The surface this binder covers, on a DUF1330 domain-containing protein from Pseudomonadota, is a helix lying beside a strand, with hydrophobic side chains between them and polar or charged ones around the rim. The binder, a 66-residue minibinder, meets it with a helix, a strand and loops of its own. Every structure and every change in binding here is computed, not measured.

Target: MGTTEYSREALEAVAETLAEEGPVYMINMVRYRAEADYGEERDLPACSGREAYFERYAPAFAKVAQGEDYSVFFVGNVRGMLASENGESWDDVVIVRYSAFSALRRILESEAYKSEAAPHRGAALADWRFIATTSPFTAG

Starting binder: MRRLERGDMTAEIERDGLAAYVVVRARRDGRVRRERFLIGNDDYPPDQARSLLSFFISIVEGNLER

Predicted structure:
């Protein structure tokens, strides 16, 4: 069982480190469940984890995030792991640029994200890495 | 599959030289808006291509609403 939730303690630490800095590029490494798993709390048509991620999570995220300045920077299909831990595997890399880390934080901490988007992410992903980066070319 | 239509929006996988993109075109209020998103490859299996194209339509739909 992988990691599908971010750490609130890490979020606070990163927010403190990146306070008042410019754009943040969030790197998502994701591995999908074969079938999306909503448990017993949602009565939705069956679909793959990949379908839930791109066709349910993404629309919910876009709606919640429409007040914030973000853009999808890159989406790529993982074709191989040339250096990795034993058994480590990923399906896609999704990179999203936010104008500031605070923009991401407002989305993640909003009740709308927690209720409308987060359940789809949890149903879709078997594993997840959520990595905050900044670019040396834009950090003055 | 290299193209998906949803409402007044169309998403297509296109190649420009060595780079691959999803290009979303939207018709809203008499205007045509075009957005382009870099992707890692253009040879997705059909079900993955459909999900990818749907994803970018949803992203652009959200952008137009803000």
């Amino acid at each position: 069982m992988g990691t599908t939730e971010y750490s609130r303690e890490a979020l606070e630490a990163v927010a403190e480190t990146l306070a008042e800095e410019g754009p943040v590029y969030m790197i998502n490494m994701v591995r999908y469940r074969a079938e999306a798993d909503y448990g017993e709390e949602r009565d939705l048509p069956a679909c793959s984890g990949r379908e839930a991620y791109f066709e349910r999570y993404a629309p919910a995220f876009a709606k919640v995030a429409q007040g914030e300045d973000y853009s999808v920077f890159f989406v790529g299909n993982v074709r191989g792991m040339l250096a990795s831990e034993n058994g480590e595997s990923w399906d896609d890399v999704v990179i999203v640029r936010y104008s500031a880390f605070s923009a991401l934080r407002r989305i993640l901490e909003s009740e709308a994200y927690k209720s409308e988007a987060a359940p789809h992410r949890g149903a879709a992903l078997a594993d997840w890495r959520f990595i905050a980066t900044t670019s040396p070319f834009t950090a003055g | 599959m290299r193209r998906l239509e949803r409402g007044d929006m169309t998403a297509e996988i296109e190649r420009d030289g060595l780079a691959a993109y999803v290009v979303v075109r939207a018709r809203r209020d008499g205007r045509v808006r075009r957005e382009r998103f870099l992707i890692g490859n253009d040879d997705y299996p059909p079900d993955q291509a459909r999900s990818l194209l749907s994803f970018f339509i949803s992203i652009v739909e959200g952008n137009l609403e803000r």

Each step makes substitutions in the current lead, which at first is the starting binder.

What do D43W and G62K do to affinity for the target? Binder D43, in a loop, forms a salt bridge with target R79, while helical G62 grazes target A62 and Q66.

Prediction: They lower it sharply. No reliable bound structure emerges. Losing the charge pair or crowding the helix with lysine could be responsible, and this step cannot separate the two.

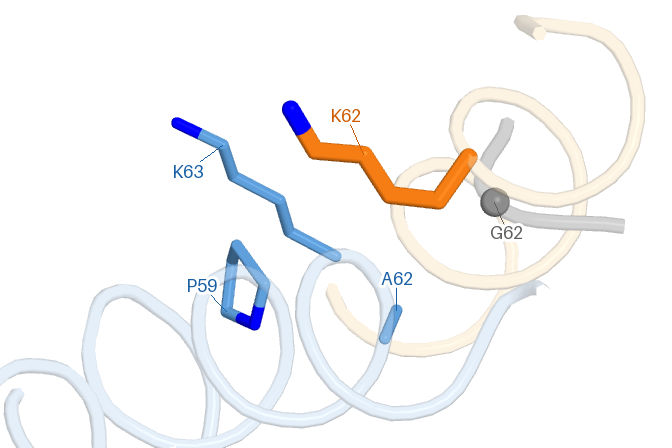
G62K near target P59, A62 and K63, with the old side chain in gray, the new in orange and target residues in blue. Dashes in these pictures mark polar contacts in a single prediction; only those that persist from model to model count as bonds in the text.

Consider I39A and S51H. Binder loop residue I39 brushes target F74 and V75, and helical S51 rests against target E55 and hydrogen-bonds to it. Does the pair raise, lower or preserve binding?

Prediction: It lowers binding. The variant's placement is uncertain, but histidine may be too large to reproduce serine's close hydrogen bond.

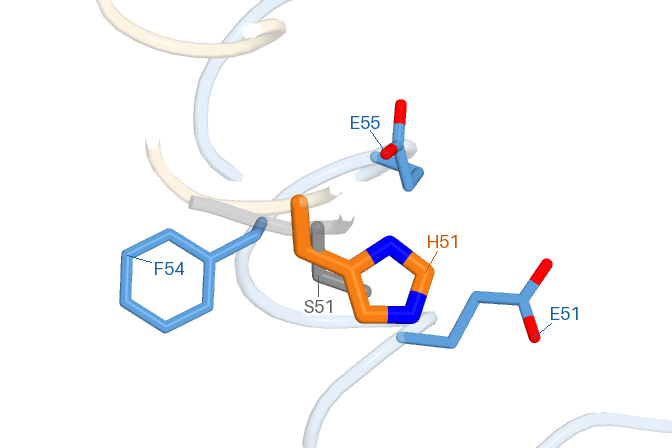
S51H with target E51, F54 and E55.

Do G62A and N63Q hurt binding? Both lie late in the binder's helix, where G62 only skims target A62 and Q66, and N63 skims target Y70.

Prediction: No, they help, and this becomes the current lead. Binder A62 now packs against target A62, and its backbone hydrogen-bonds to target Q66. Binder R66 gains a hydrogen bond to that glutamine's backbone, while Q63 makes no lasting contact. Alanine plausibly fills a small gap and steadies the helix, though either substitution could contribute.

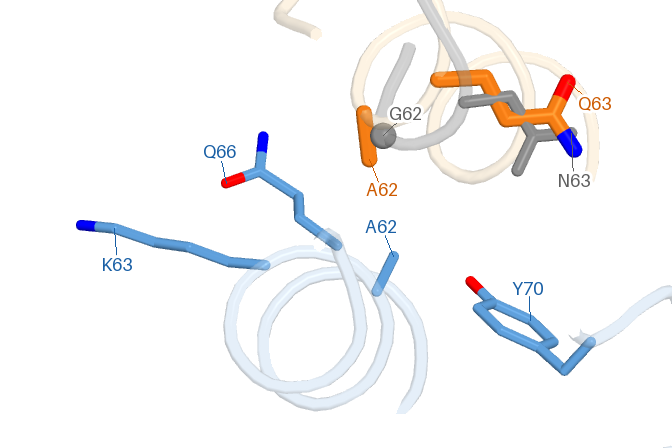
G62A and N63Q with target A62, K63, Q66 and Y70.

What happens to affinity with G40A and Q48E? Binder loop residue G40 shares a backbone hydrogen bond with target V75, and helical Q48 leans on target R50.

Prediction: It falls. There is no dependable model of the complex. A glutamate near an arginine looks attractive, but target E51 and E55 may repel it, or the loop may need glycine's backbone freedom.

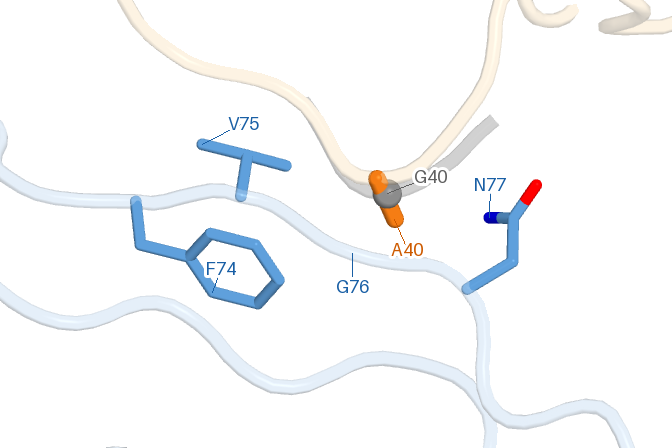
G40A beside target F74, V75, G76 and N77.

Take Y44V and F55K. Binder Y44 reaches from the loop to target N77, and helical F55 nestles among target F54, A58 and V72. Is binding raised, lowered or preserved?

Prediction: Greatly lowered. The binder finds no convincing position. Burying a charged lysine in a hydrophobic patch is a likely cost, and valine also offers less surface than tyrosine.

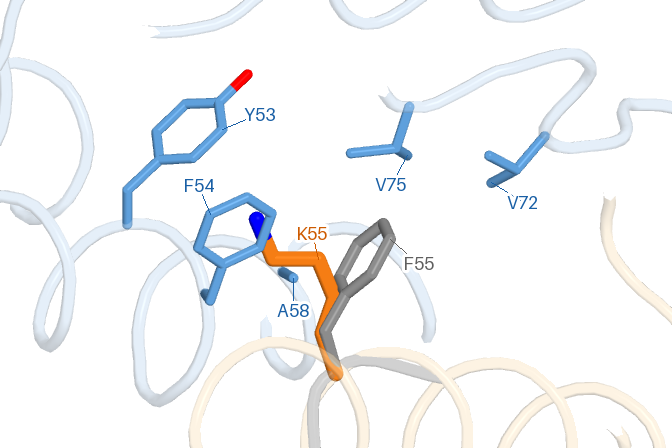
F55K, laid onto the earlier design's pose, with target Y53, F54, A58, V72 and V75.

Would L52I and R66N harm binding? Binder L52, on the helix, contacts target V75, while terminal R66 lies against target Q66 and hydrogen-bonds to its backbone.

Prediction: Yes, binding suffers. Binder I52 touches target F54 instead of V75, and N66 keeps the packing but loses the hydrogen bond. Either change might explain the decline.

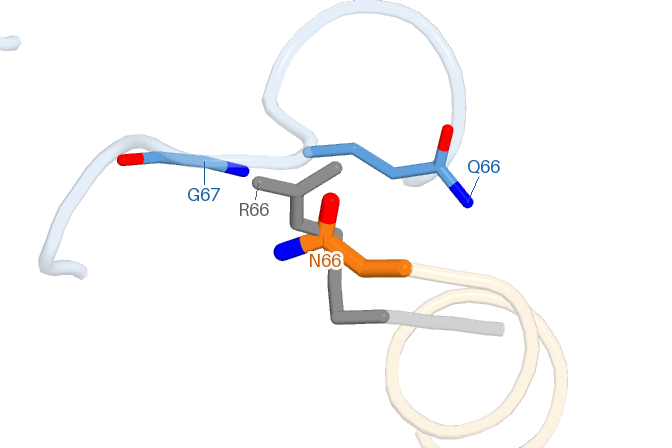
R66N with target Q66 and G67.

How do R50H and S58W affect affinity? On the binder's helix, R50 forms salt bridges with target E51 and E55, and S58 sits against target P59.

Prediction: It drops steeply. The new contacts cannot be assigned with confidence. Histidine, shorter and mostly neutral, probably cannot replace the salt bridges, and tryptophan may be too bulky for serine's place.

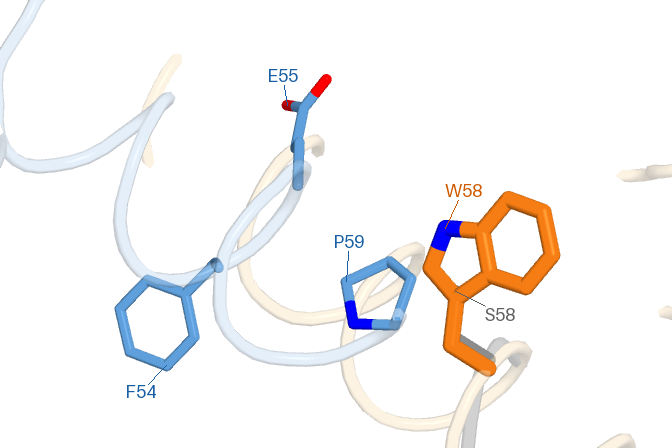
S58W with target F54, E55 and P59.

Now consider S58F and R66A, replacing the binder serine beside target P59 and the arginine that hydrogen-bonds to target Q66. Does binding rise, fall or hold?

Prediction: It falls. Binder F58 lies against target E55 and P59, and A66 still touches target Q66, without the hydrogen bond. Touching more residues need not help: an aromatic ring may be a poor neighbor for a charged glutamate.

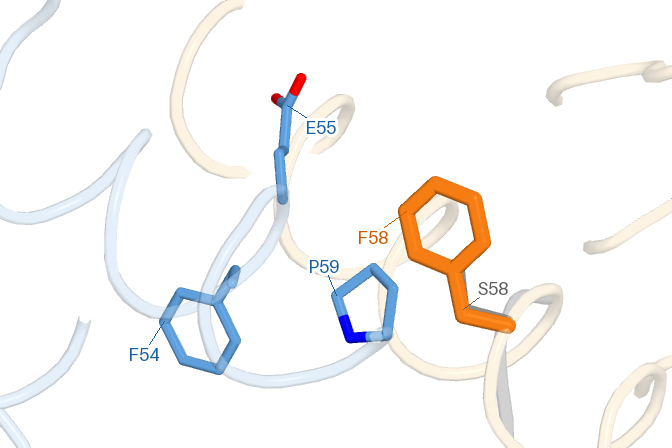
S58F with target F54, E55 and P59.

Tell me, do R50N and I59T hurt binding? Binder R50 pairs with target E51 and E55, and I59, farther along the helix, contacts target V72.

Prediction: Yes, badly. No trustworthy arrangement appears. Asparagine removes the positive charge and threonine makes a hydrophobic contact smaller and more polar, so both may cost something.

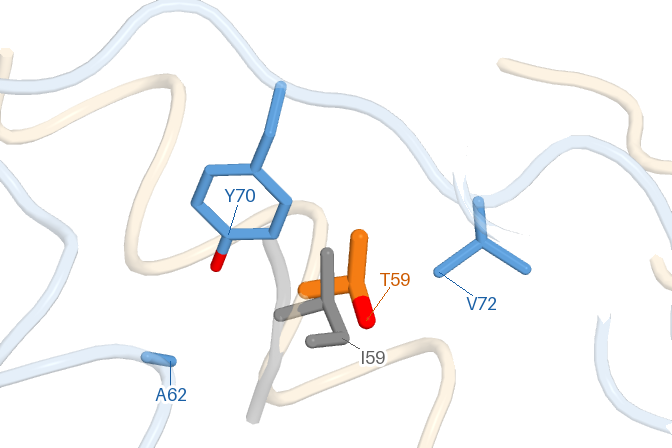
I59T with target A62, Y70 and V72.

What do S51K and F55V do to affinity? In the current lead, S51 touches target F54 and hydrogen-bonds to target E55, while binder F55 meets target F54, A58 and V72.

Prediction: They reduce it greatly. The bound geometry is unresolved. Valine probably cannot span the patch that the ring covers, and lysine may not fit serine's space, despite the acid nearby.

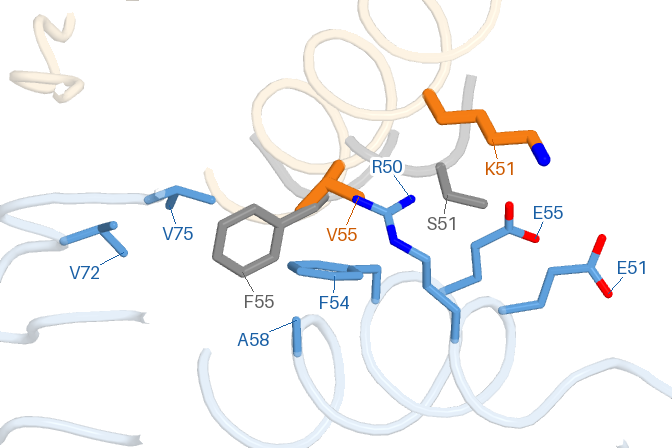
F55V and S51K with target R50, E51, F54, E55, A58, V72 and V75.

Consider D43E and L52I, at the binder's salt bridge to target R79 and its hydrophobic contact with target V75. Do they raise, lower or preserve binding?

Prediction: They lower it. Binder E43 has no stable partner on the target, and I52 again trades target V75 for F54. Keeping charge and hydrophobicity seems insufficient when length and branching change.

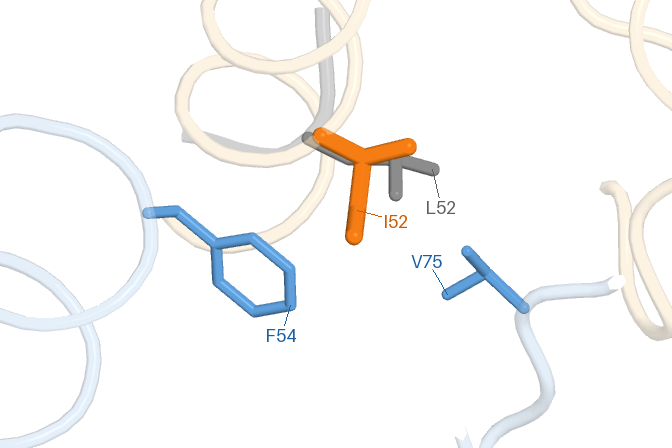
L52I with target F54 and V75.

Is binding hurt by L38G and L52F? Binder L38, on the strand, rests on target F74 and shares a backbone hydrogen bond with target V75, which binder L52 also touches.

Prediction: Yes, severely. The variant cannot be placed reliably. Glycine removes the packing side chain and may loosen the strand, while phenylalanine may overfill leucine's space.

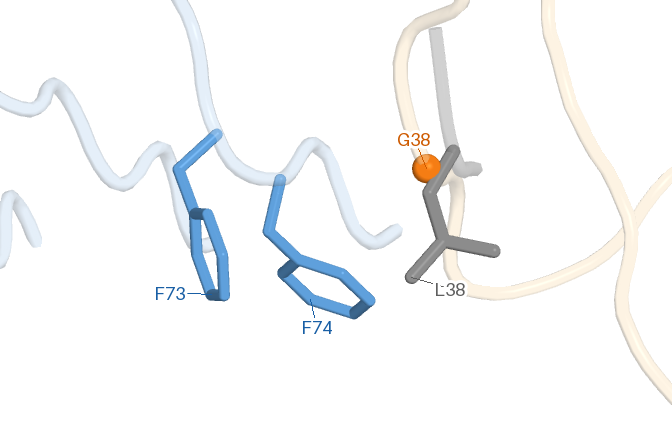
L38G with target F73 and F74.

Where do Y44F and E65Q take affinity? Binder Y44 lies against target N77, and E65, at the end of the helix, hardly reaches target Q66.

Prediction: Down. Binder F44 and Q65 touch the same target residues as their predecessors, so the contacts do not explain the loss.

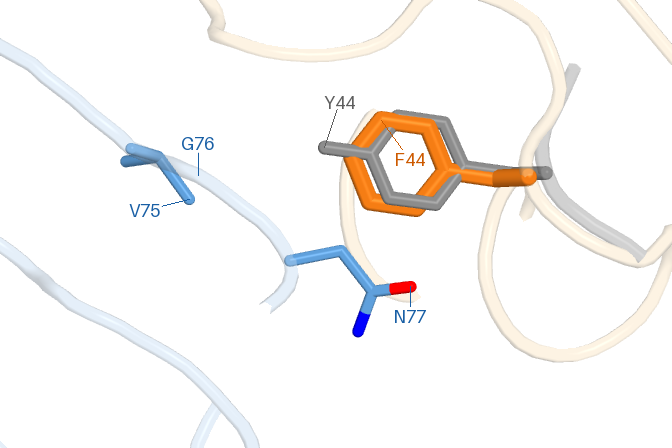
Y44F with target V75, G76 and N77.

Take N41R and R66Q. Binder loop residue N41 lightly touches target N77 and R79, while binder R66 packs and hydrogen-bonds at target Q66. Does binding rise, fall or hold?

Prediction: It rises, and both substitutions join the current lead. Binder R41 hydrogen-bonds to target N77 and lies along N77 and R79, despite the latter's like charge. Binder Q66 has no persistent contact, and binder D43 loses its salt bridge. The new loop contacts may outweigh those losses, although neither substitution is tested alone.

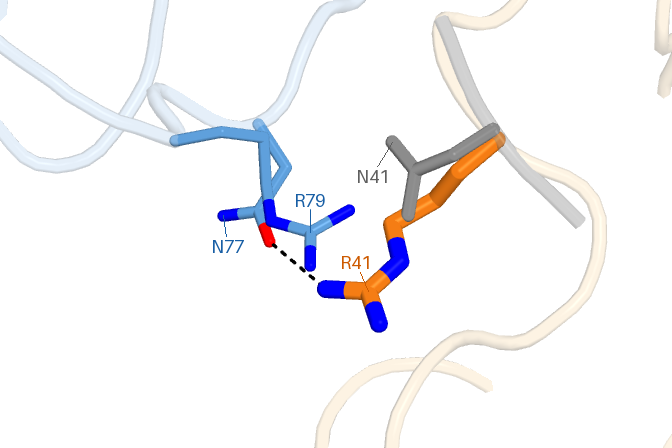
N41R with target N77 and R79.

Would L38K and F56L hurt binding? Binder L38 meets target F74 and the backbone of V75, and helical F56 covers target V72 and V75.

Prediction: Yes, a great deal. No clear binding mode remains. Lysine presumably suits the aromatic neighbor less well than leucine does, and leucine at 56 may leave the valines partly uncovered.

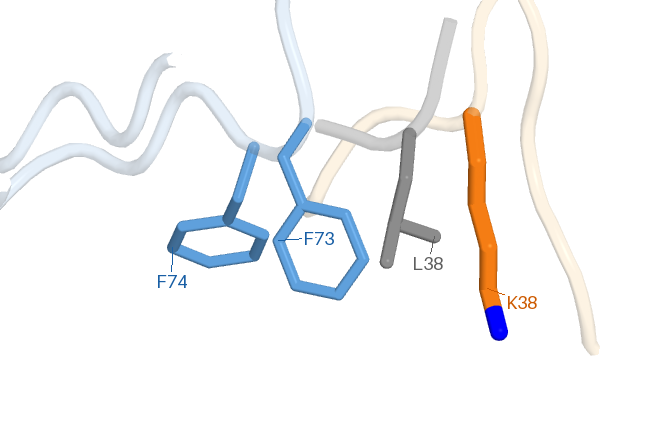
L38K with target F73 and F74.

What do I39V and Y44W do to affinity? In the binder's loop, I39 grazes target F74 and V75, and Y44 rests on target N77.

Prediction: They raise it greatly, and both pass into the current lead. Binder V39 remains a glancing contact, but W44 spreads across target V75, G76 and N77, and binder Q48 gains a hydrogen bond to target N77. The broader ring is a plausible reason, though valine's share is unknown.

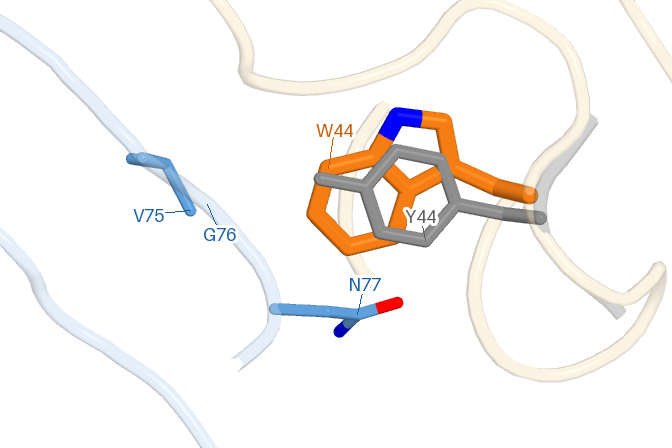
Y44W with target V75, G76 and N77.

Consider L38F and F56W, where binder L38 lies on target F74 and binder F56 on target V72 and V75. Is binding raised, lowered or preserved?

Prediction: Sharply lowered. The modelled complex is too uncertain to read. Both side chains grow, and they may push the binder away from the target strand to which its backbone bonds.

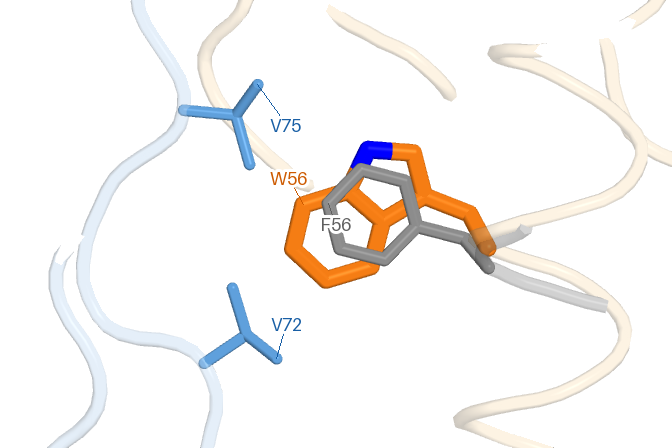
F56W with target V72 and V75.

Do R41A and Q66N harm binding? In the current lead, R41 hydrogen-bonds to target N77 close to target R79, and binder Q66 now rests against target Q66.

Prediction: Yes, heavily. Binder A41 makes no consistent contact and binder Q48 loses its hydrogen bond to target N77, while N66 still touches target Q66. The salt bridge from binder D43 to target R79 returns without making up the difference, which suggests that the bonds around N77 matter more.

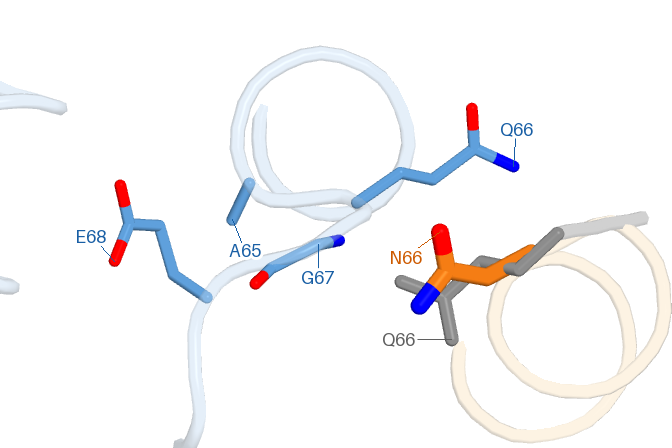
Q66N with target A65, Q66, G67 and E68.

The best design overall is therefore the one reached with I39V and Y44W, which also carries N41R, G62A, N63Q and R66Q. Its interface is modelled with confidence, and it is predicted to bind far better than the start.

Final binder: MRRLERGDMTAEIERDGLAAYVVVRARRDGRVRRERFLVGRDDWPPDQARSLLSFFISIVEAQLEQ

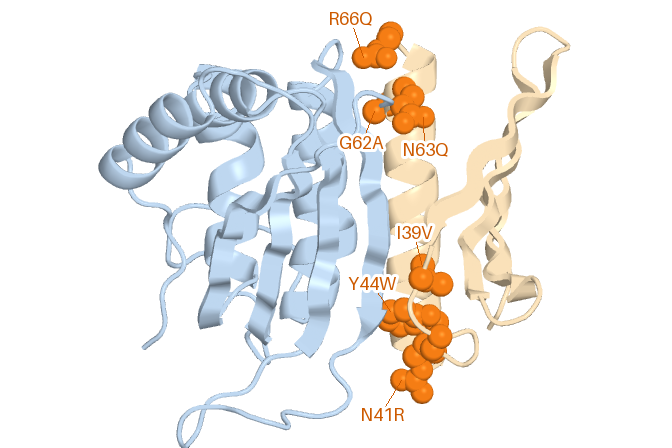
The whole final complex, with the target pale blue, the binder pale orange and side chains that differ from the start as orange spheres.

So what does this target want? Along its strand, the predictions favor backbone hydrogen bonds to V75 from binder L38 and G40, with the leucine against target F74. Around target N77, they favor a broad aromatic ring at binder position 44 and hydrogen bonds from binder R41 and Q48, even at the expense of the salt bridge to target R79.

On the binder's helix, they favor L52, F55 and F56 over the hydrophobic patch of target F54, A58, V72 and V75. Arginine at binder position 50 complements target E51 and E55, and small residues suit the close approaches: serine at binder positions 51 and 58, and alanine at 62.

Because substitutions come in pairs, individual preferences remain inferences. Still, the predictions argue against charging, shrinking or enlarging the binder's central hydrophobic residues, putting bulky side chains in its small positions, or removing its arginines at 41 and 50.